Designing a minibinder against ribosomal protein uS7c

How can a small helical protein hold a surface that mixes positive charges, negative charges, aromatic rings and exposed backbone? That is the problem posed by this site, formed from helices and a loop, on small ribosomal subunit protein uS7c from Chloropicon. All structures and binding effects here are computed, not measured, and may be mistaken.

Target: MPRKKSARTLKREVKPDPVFQSVTIQALVNHVLKNGKKRLAYRIVYGAMEQIETQTEQSPLEIVEKAIQNATPSTLVKAKRVRGSTYQTPNTLDPQRGRSFAIRWILQSARSRAGKGMVSKLSQELLDASRQLGGAVKRRDEMHRMAESNRRN

Starting binder, 63 residues in two helices: QEKIETYIEKLQGLIIFFMIRVQRYRKKGNSKEFREKFKKDMKKILKNLEKILEDLIKELEEE

Modelled complex:
């Protein structure tokens, strides 16, 4: 039986962060979160934004938004099962779901960087992504290539 | 009750940002330009804190 949408589901949208009033920043904080340590997550994100502002003398909010926009996929491949067989099919994403993938990839790429401290790694990945560089943008490009190669008649 | 926890989390984020800006001020606070930026940040923090507390008070009054 299909599940009915509820009013609680519609109210589960991410509320904006308390400083920049940005849903995007709060989503980033929520994805950084480990083991319920919300204070550490805020420290990492706001610290990375502080580092971006110090290095570039530009709005860190604008740089984070551009980084996420640049890493946002429009399509992915998705396994679809038809009568016991599994196929890889292109799937178009709405912008909100795409941004969630972008945020996840930015954090994954930041964590894999050489060096010390998540604040510095995140700030560098965000800066690179805002310039169309870095692992998250590369991941988005790979997914687009996979989605295009799986289109069939 | 879950709403009260949400306001606590917002306060935590605001306090963390305040602490980051205070540390920057302690290191760079001699310039006129930076003092103006710091005042702007403090006014923004005060406004956001007021909003969070007003919403929390309303939530408590409606229980």
């Amino acid at each position: 039986m299909p599940r009915k949408k509820s009013a609680r589901t519609l109210k589960r949208e991410v509320k904006p962060d308390p400083v920049f009033q940005s849903v995007t920043i709060q989503a980033l904080v929520n994805h950084v979160l480990k083991n319920g340590k919300k204070r550490l997550a805020y420290r990492i994100v706001y610290g990375a934004m502080e580092q971006i502002e110090t290095q570039t003398e530009q709005s860190p909010l604008e740089i984070v938004e551009k980084a996420i926009q640049n890493a946002t996929p429009s399509t992915l491949v998705k396994a679809k099962r038809v009568r016991g067989s599994t196929y890889q099919t292109p799937n178009t994403l709405d912008p909100q779901r795409g941004r969630s993938f972008a945020i996840r990839w930015i954090l994954q790429s930041a964590r894999s960087r050489a060096g010390k401290g998540m604040v510095s790694k995140l700030s560098q990945e965000l800066l690179d992504a805002s310039r169309q560089l870095g692992g998250a943008v590369k991941r988005r490009d790979e997914m687009h290539r996979m989605a295009e190669s799986n289109r069939r008649n | 009750q879950e709403k009260i926890e949400t306001y606590i989390e917002k306060l935590q984020g605001l306090i963390i940002f305040f602490m980051i800006r205070v540390q920057r001020y302690r290191k760079k606070g001699n310039s006129k330009e930076f003092r103006e930026k710091f005042k702007k940040d403090m006014k923004k923090i005060l406004k956001n804190l007021e909003k969070i507390l007003e919403d929390l008070i309303k939530e408590l009054e409606e229980e």

Each design makes replacements in the parent, the best binder so far.

1. Binder Y7, in the first helix, has no steady target contact. Would you expect Y7N to loosen the binder's hold? Prediction: no, the hold is about the same. Asparagine makes no steady contact either, so the position probably contributes little. The parent stays.

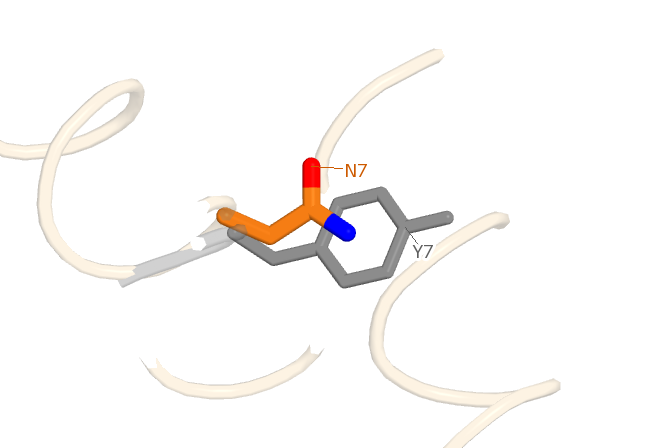
Y7N, with no target residue near enough to draw; close-ups show old side chains in gray, new ones in orange and target residues in blue. Here and below, any dashes link polar atoms that lie close in one sampled model; only those that persist from model to model count as bonds in the text.

2. Binder R21, in the first helix, forms salt bridges with target E50 and E53. Does R21A weaken the interaction? Prediction: no, it is essentially unaffected, and the parent stays. Alanine loses the bridges, but binder R24 pairs with the same glutamates and may suffice.

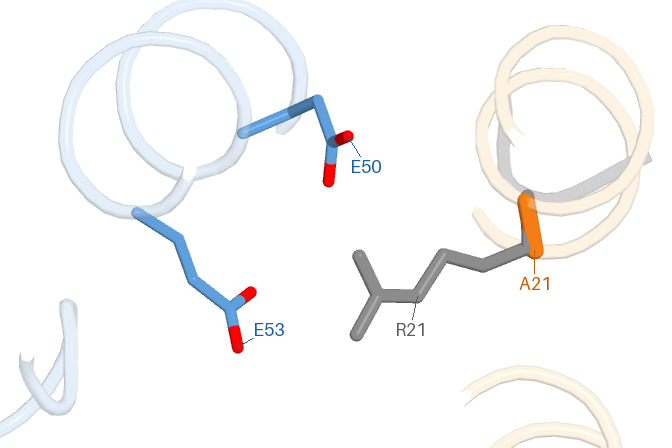
R21A with target E50 and E53.

3. Binder K10 grazes target P16 and P18, while N48, in the second helix, hydrogen-bonds to the backbone of target P18 and V19. Is the K10Y, N48Y variant the better binder? Prediction: no, it is worse and is dropped. Y10 packs against target K15 and hydrogen-bonds to the P16 backbone; Y48 lies against target V19 and Q21. Bulky rings may suit this loop poorly, though neither can be blamed alone.

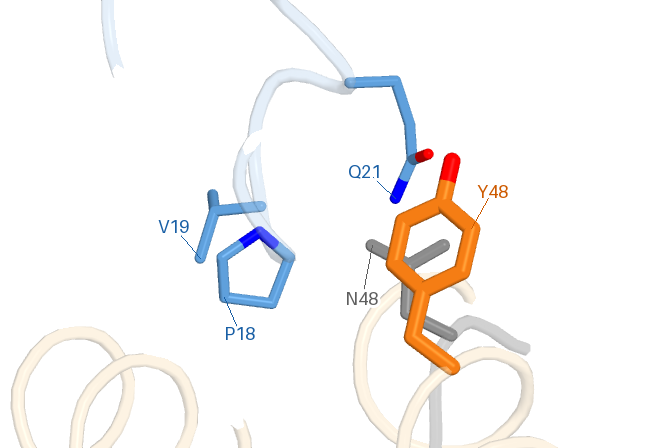
N48Y with target P18, V19 and Q21.

4. Binder M19 has no steady contact, and its neighbor I20 rests on target Y46 and E50. Would the M19I, I20M variant lose grip? Prediction: yes, its grip loosens, so the parent stays. I19 remains out of contact, while M20 keeps the old partners and adds target G47. The contacts do not explain the decline.

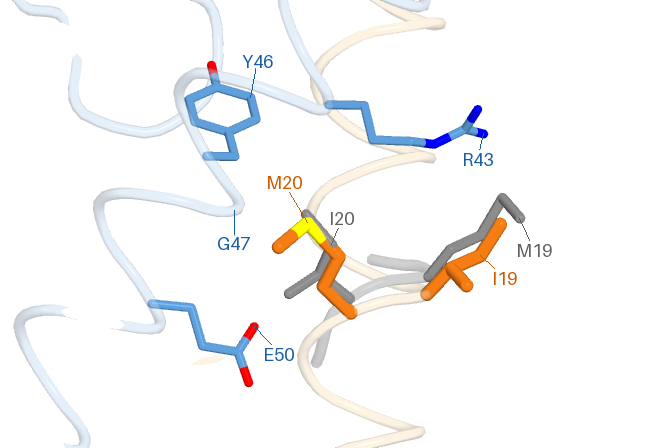
I20M and M19I with target R43, Y46, G47 and E50.

5. Binder R21 bridges to target E50 and E53, and N48 bonds to the target loop's backbone. With R21Y and N48Q, would binding suffer? Prediction: yes, it suffers, and the pair is dropped. Y21 only brushes target E50, and Q48 keeps the bond to V19 but loses that to P18. Since R21A is tolerated, the lost salt bridges seem an insufficient cause; tyrosine's bulk or glutamine's extra length may matter.

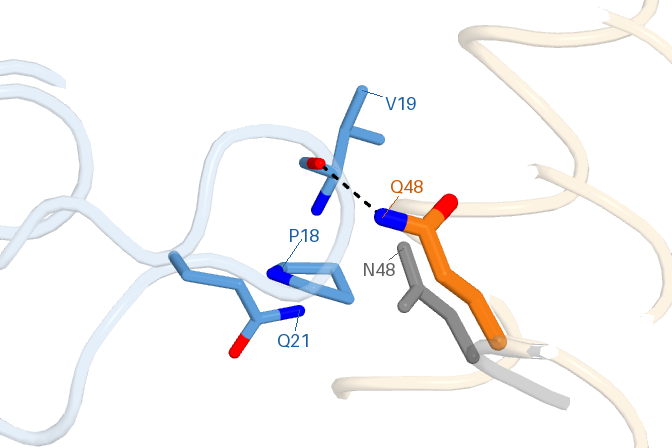
N48Q with target P18, V19 and Q21.

6. Binder L14 sits against target P18, and K28 skims target T54. Would you expect L14V with K28G to loosen the hold? Prediction: no, it hardly changes, and the parent stays. Valine still reaches the proline, and glycine gives up only a marginal contact, so little seems lost.

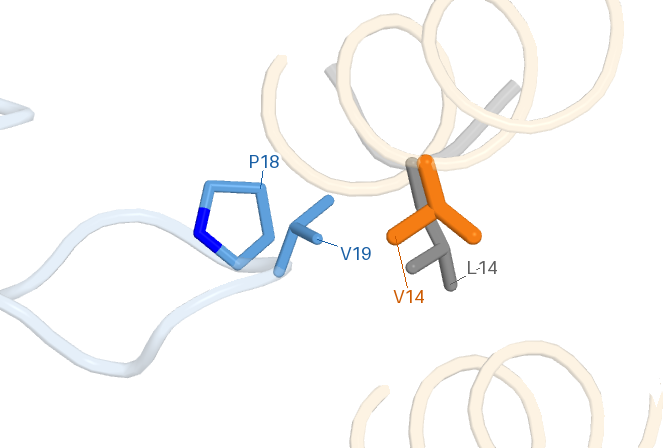
L14V with target P18 and V19.

7. Binder R24 lies against target E50 and forms salt bridges with it and E53. Does R24K weaken the interaction? Prediction: no, it is much the same, and the parent stays. Lysine keeps its contacts with E50 and trades the E53 bridge for a hydrogen bond to target T54. Either positive side chain appears to suit this acidic patch.

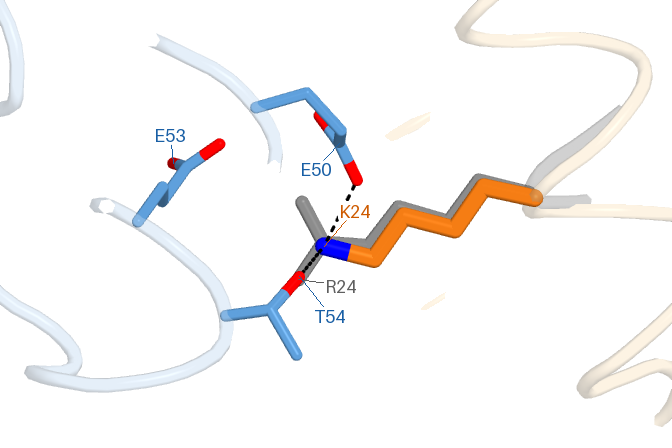
R24K with target E50, E53 and T54.

8. Binder K44, in the second helix, packs against target V19 and hydrogen-bonds to its backbone. Is the K44F variant the better binder? Prediction: no, it is comparable, and the parent stays. Phenylalanine still touches V19, but the backbone bonds from binder positions 44 and 48 disappear. Either the nonpolar contact compensates or those bonds are worth little.

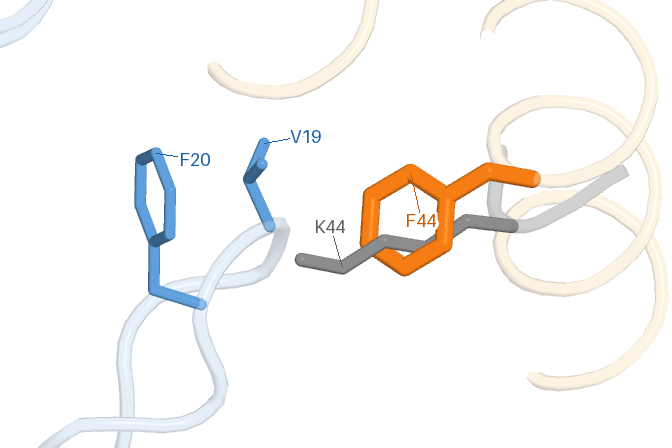
K44F with target V19 and F20.

9. Binder E9 packs and forms a salt bridge with target K38, while K44 holds target V19. Would the E9K, K44P variant lose grip? Prediction: yes, its grip loosens, and it is dropped. K9 puts positive charge beside target K38, P44 makes no steady contact, and binder N48 loses its bond to V19. Charge repulsion and proline's tendency to disrupt helices are both plausible causes.

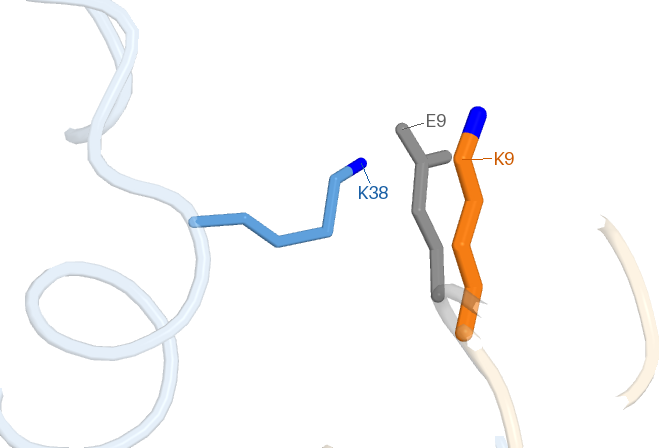
E9K with target K38.

10. Binder F17, midway along the first helix, nestles against target V19, F20 and Y46. With F17N, would binding suffer? Prediction: yes, it suffers, so the parent stays. Asparagine touches V19 and Y46 but no longer F20. A small polar side chain probably covers this hydrophobic cluster poorly.

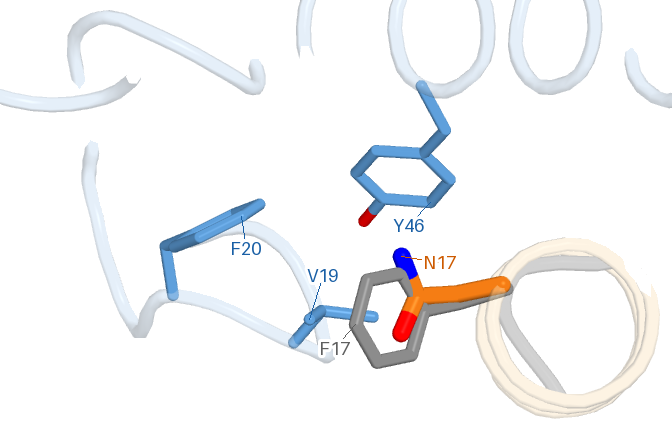
F17N with target V19, F20 and Y46.

11. Binder K10 only grazes target P16 and P18, and L14 rests on P18. Would you expect K10D with L14V to loosen the hold? Prediction: no, it tightens, and this design becomes the parent. D10 forms a salt bridge with target K15 and packs against P18, V14 keeps its P18 contact, and binder T6 now meets K15. The charge reversal is the likelier cause, since design 6 includes L14V without benefit, but K10D is never tested alone.

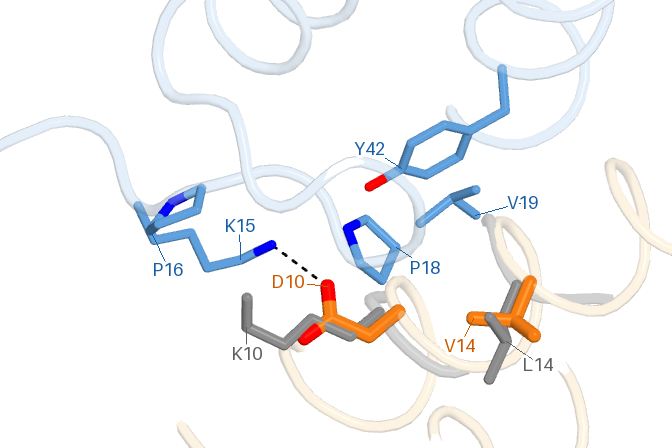
K10D and L14V with target K15, P16, P18, V19 and Y42.

12. Binder F17 contacts target V19, F20 and Y46, and R21 pairs with target E50 and E53. Does F17L with R21V weaken the interaction? Prediction: yes, severely, and the parent stays. The binder cannot be placed reliably on the target, so its contacts are unknown. Designs 2 and 10 cast suspicion on the lost aromatic ring, though valine, a poorer helix former, may contribute.

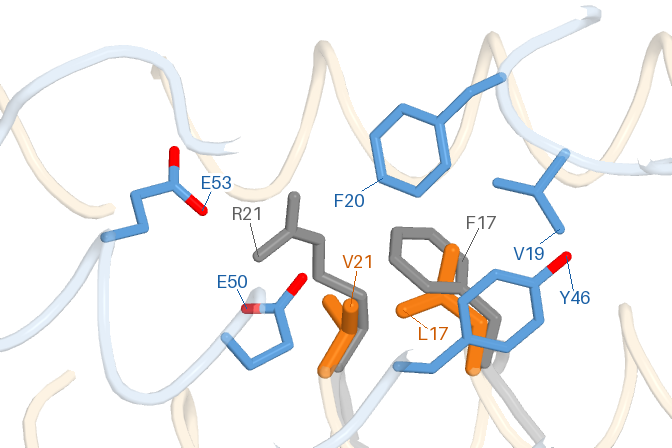
F17L and R21V with target V19, F20, Y46, E50 and E53.

13. In this parent, binder T6 touches target K15, and N48 bonds to the backbone of target P18. Is the T6V, N48E variant the better binder? Prediction: no, it is worse and is dropped. V6 still touches K15, while E48 bonds to target Q21 instead. A charged glutamate cannot donate a hydrogen bond to a backbone carbonyl, which may matter, although design 8 tolerates losing N48's bonds and T6V could share the blame.

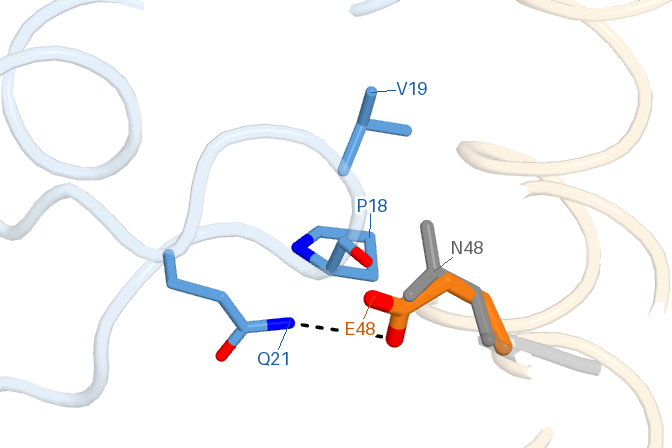
N48E with target P18, V19 and Q21.

14. Binder G13 has only glancing contact with target P18, V19, Y42 and Y46. Would the G13F variant lose grip? Prediction: no, its grip is about the same, and the parent stays. The ring packs against target P18, K38, R39 and Y42. Binder V14, I20 and R21 gain packing while T6, E9 and I16 lose some, so gains and losses may cancel.

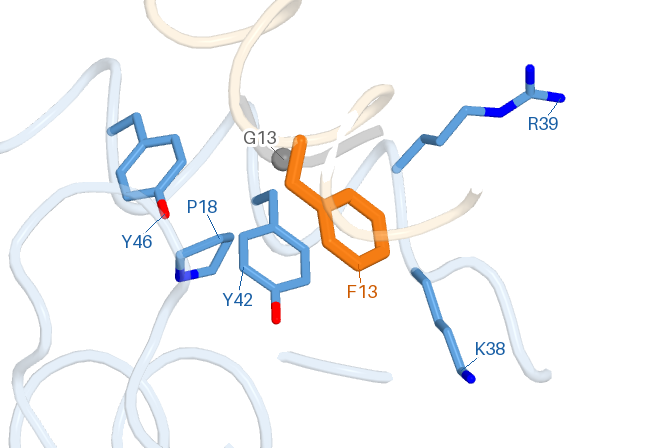
G13F with target P18, K38, R39, Y42 and Y46.

15. Binder E2 has no steady contact, and Q12 lies against target R39. With E2M and Q12E, would binding suffer? Prediction: no, it improves, and this design becomes the parent. M2 stays out of contact, while E12 forms a salt bridge with R39. Giving that arginine an opposite charge is the probable reason, though the replacements are not tested separately.

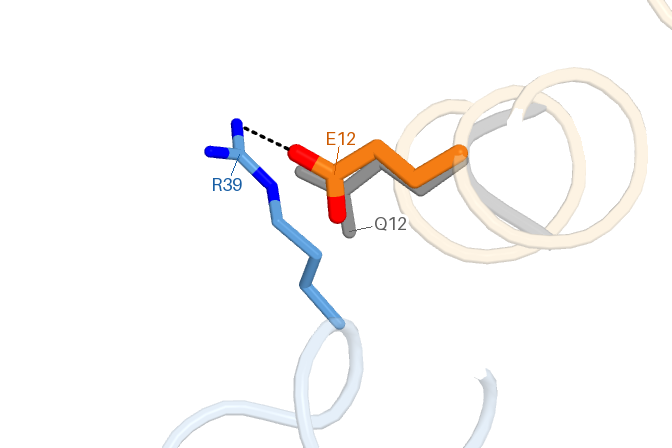
Q12E with target R39.

16. Binder F17 still rests on target V19, F20 and Y46. Would you expect F17W to loosen the hold? Prediction: no, it tightens, and the replacement is kept. Tryptophan meets the same residues, and its larger ring probably covers them more fully. Binder R24 also gains packing against target E50 and E53 and a hydrogen bond to T54.

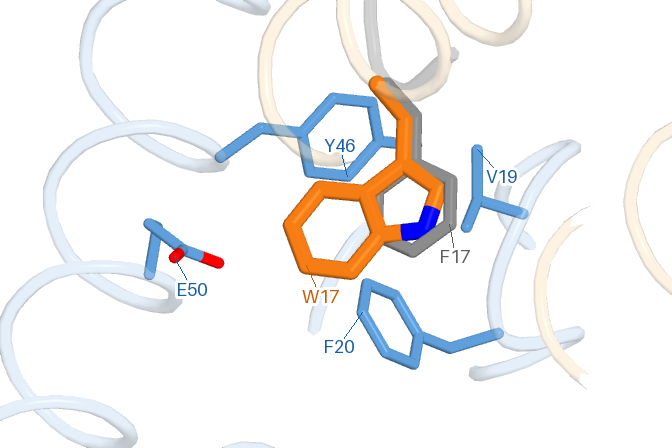
F17W with target V19, F20, Y46 and E50.

Design 16 is the best overall, carrying E2M, K10D, Q12E, L14V and F17W. It is predicted to bind far better than the starting design, with a confidently modelled interface.

Final binder: QMKIETYIEDLEGVIIWFMIRVQRYRKKGNSKEFREKFKKDMKKILKNLEKILEDLIKELEEE

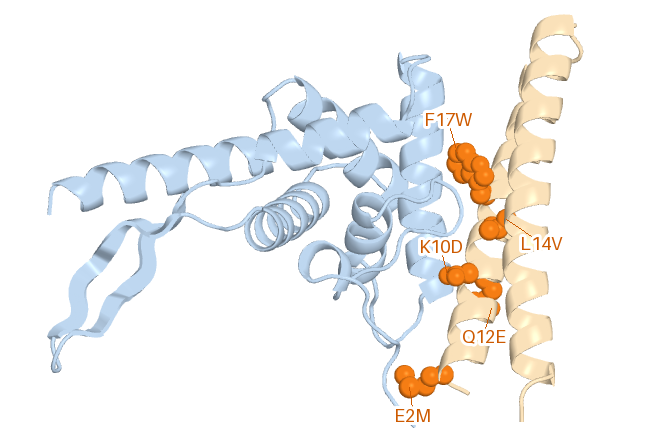
The final complex, with the target in pale blue, the binder in pale orange and side chains that differ from the start as orange spheres.

What does this target want? The predictions favor a large aromatic side chain at binder position 17, with tryptophan the best tried, against target V19, F20 and Y46. Around it, nonpolar binder residues V14, I16 and I20 cover target P18, Y42 and Y46. Acidic side chains at binder positions 9, 10 and 12 complement target K38, K15 and R39. Further along the helix, arginine or lysine at 24 suits target E50 and E53, while binder R21 appears dispensable. On the second helix, K37 pairs with target E53, and asparagine is the safest choice at 48, beside the loop backbone.

The predictions argue against shrinking position 17. More tentatively, since these replacements come in pairs, they discourage positive charge facing target K38 or K15, proline at binder position 44, methionine at 20 and larger side chains at 48. Extra contacts alone do not guarantee better predicted binding.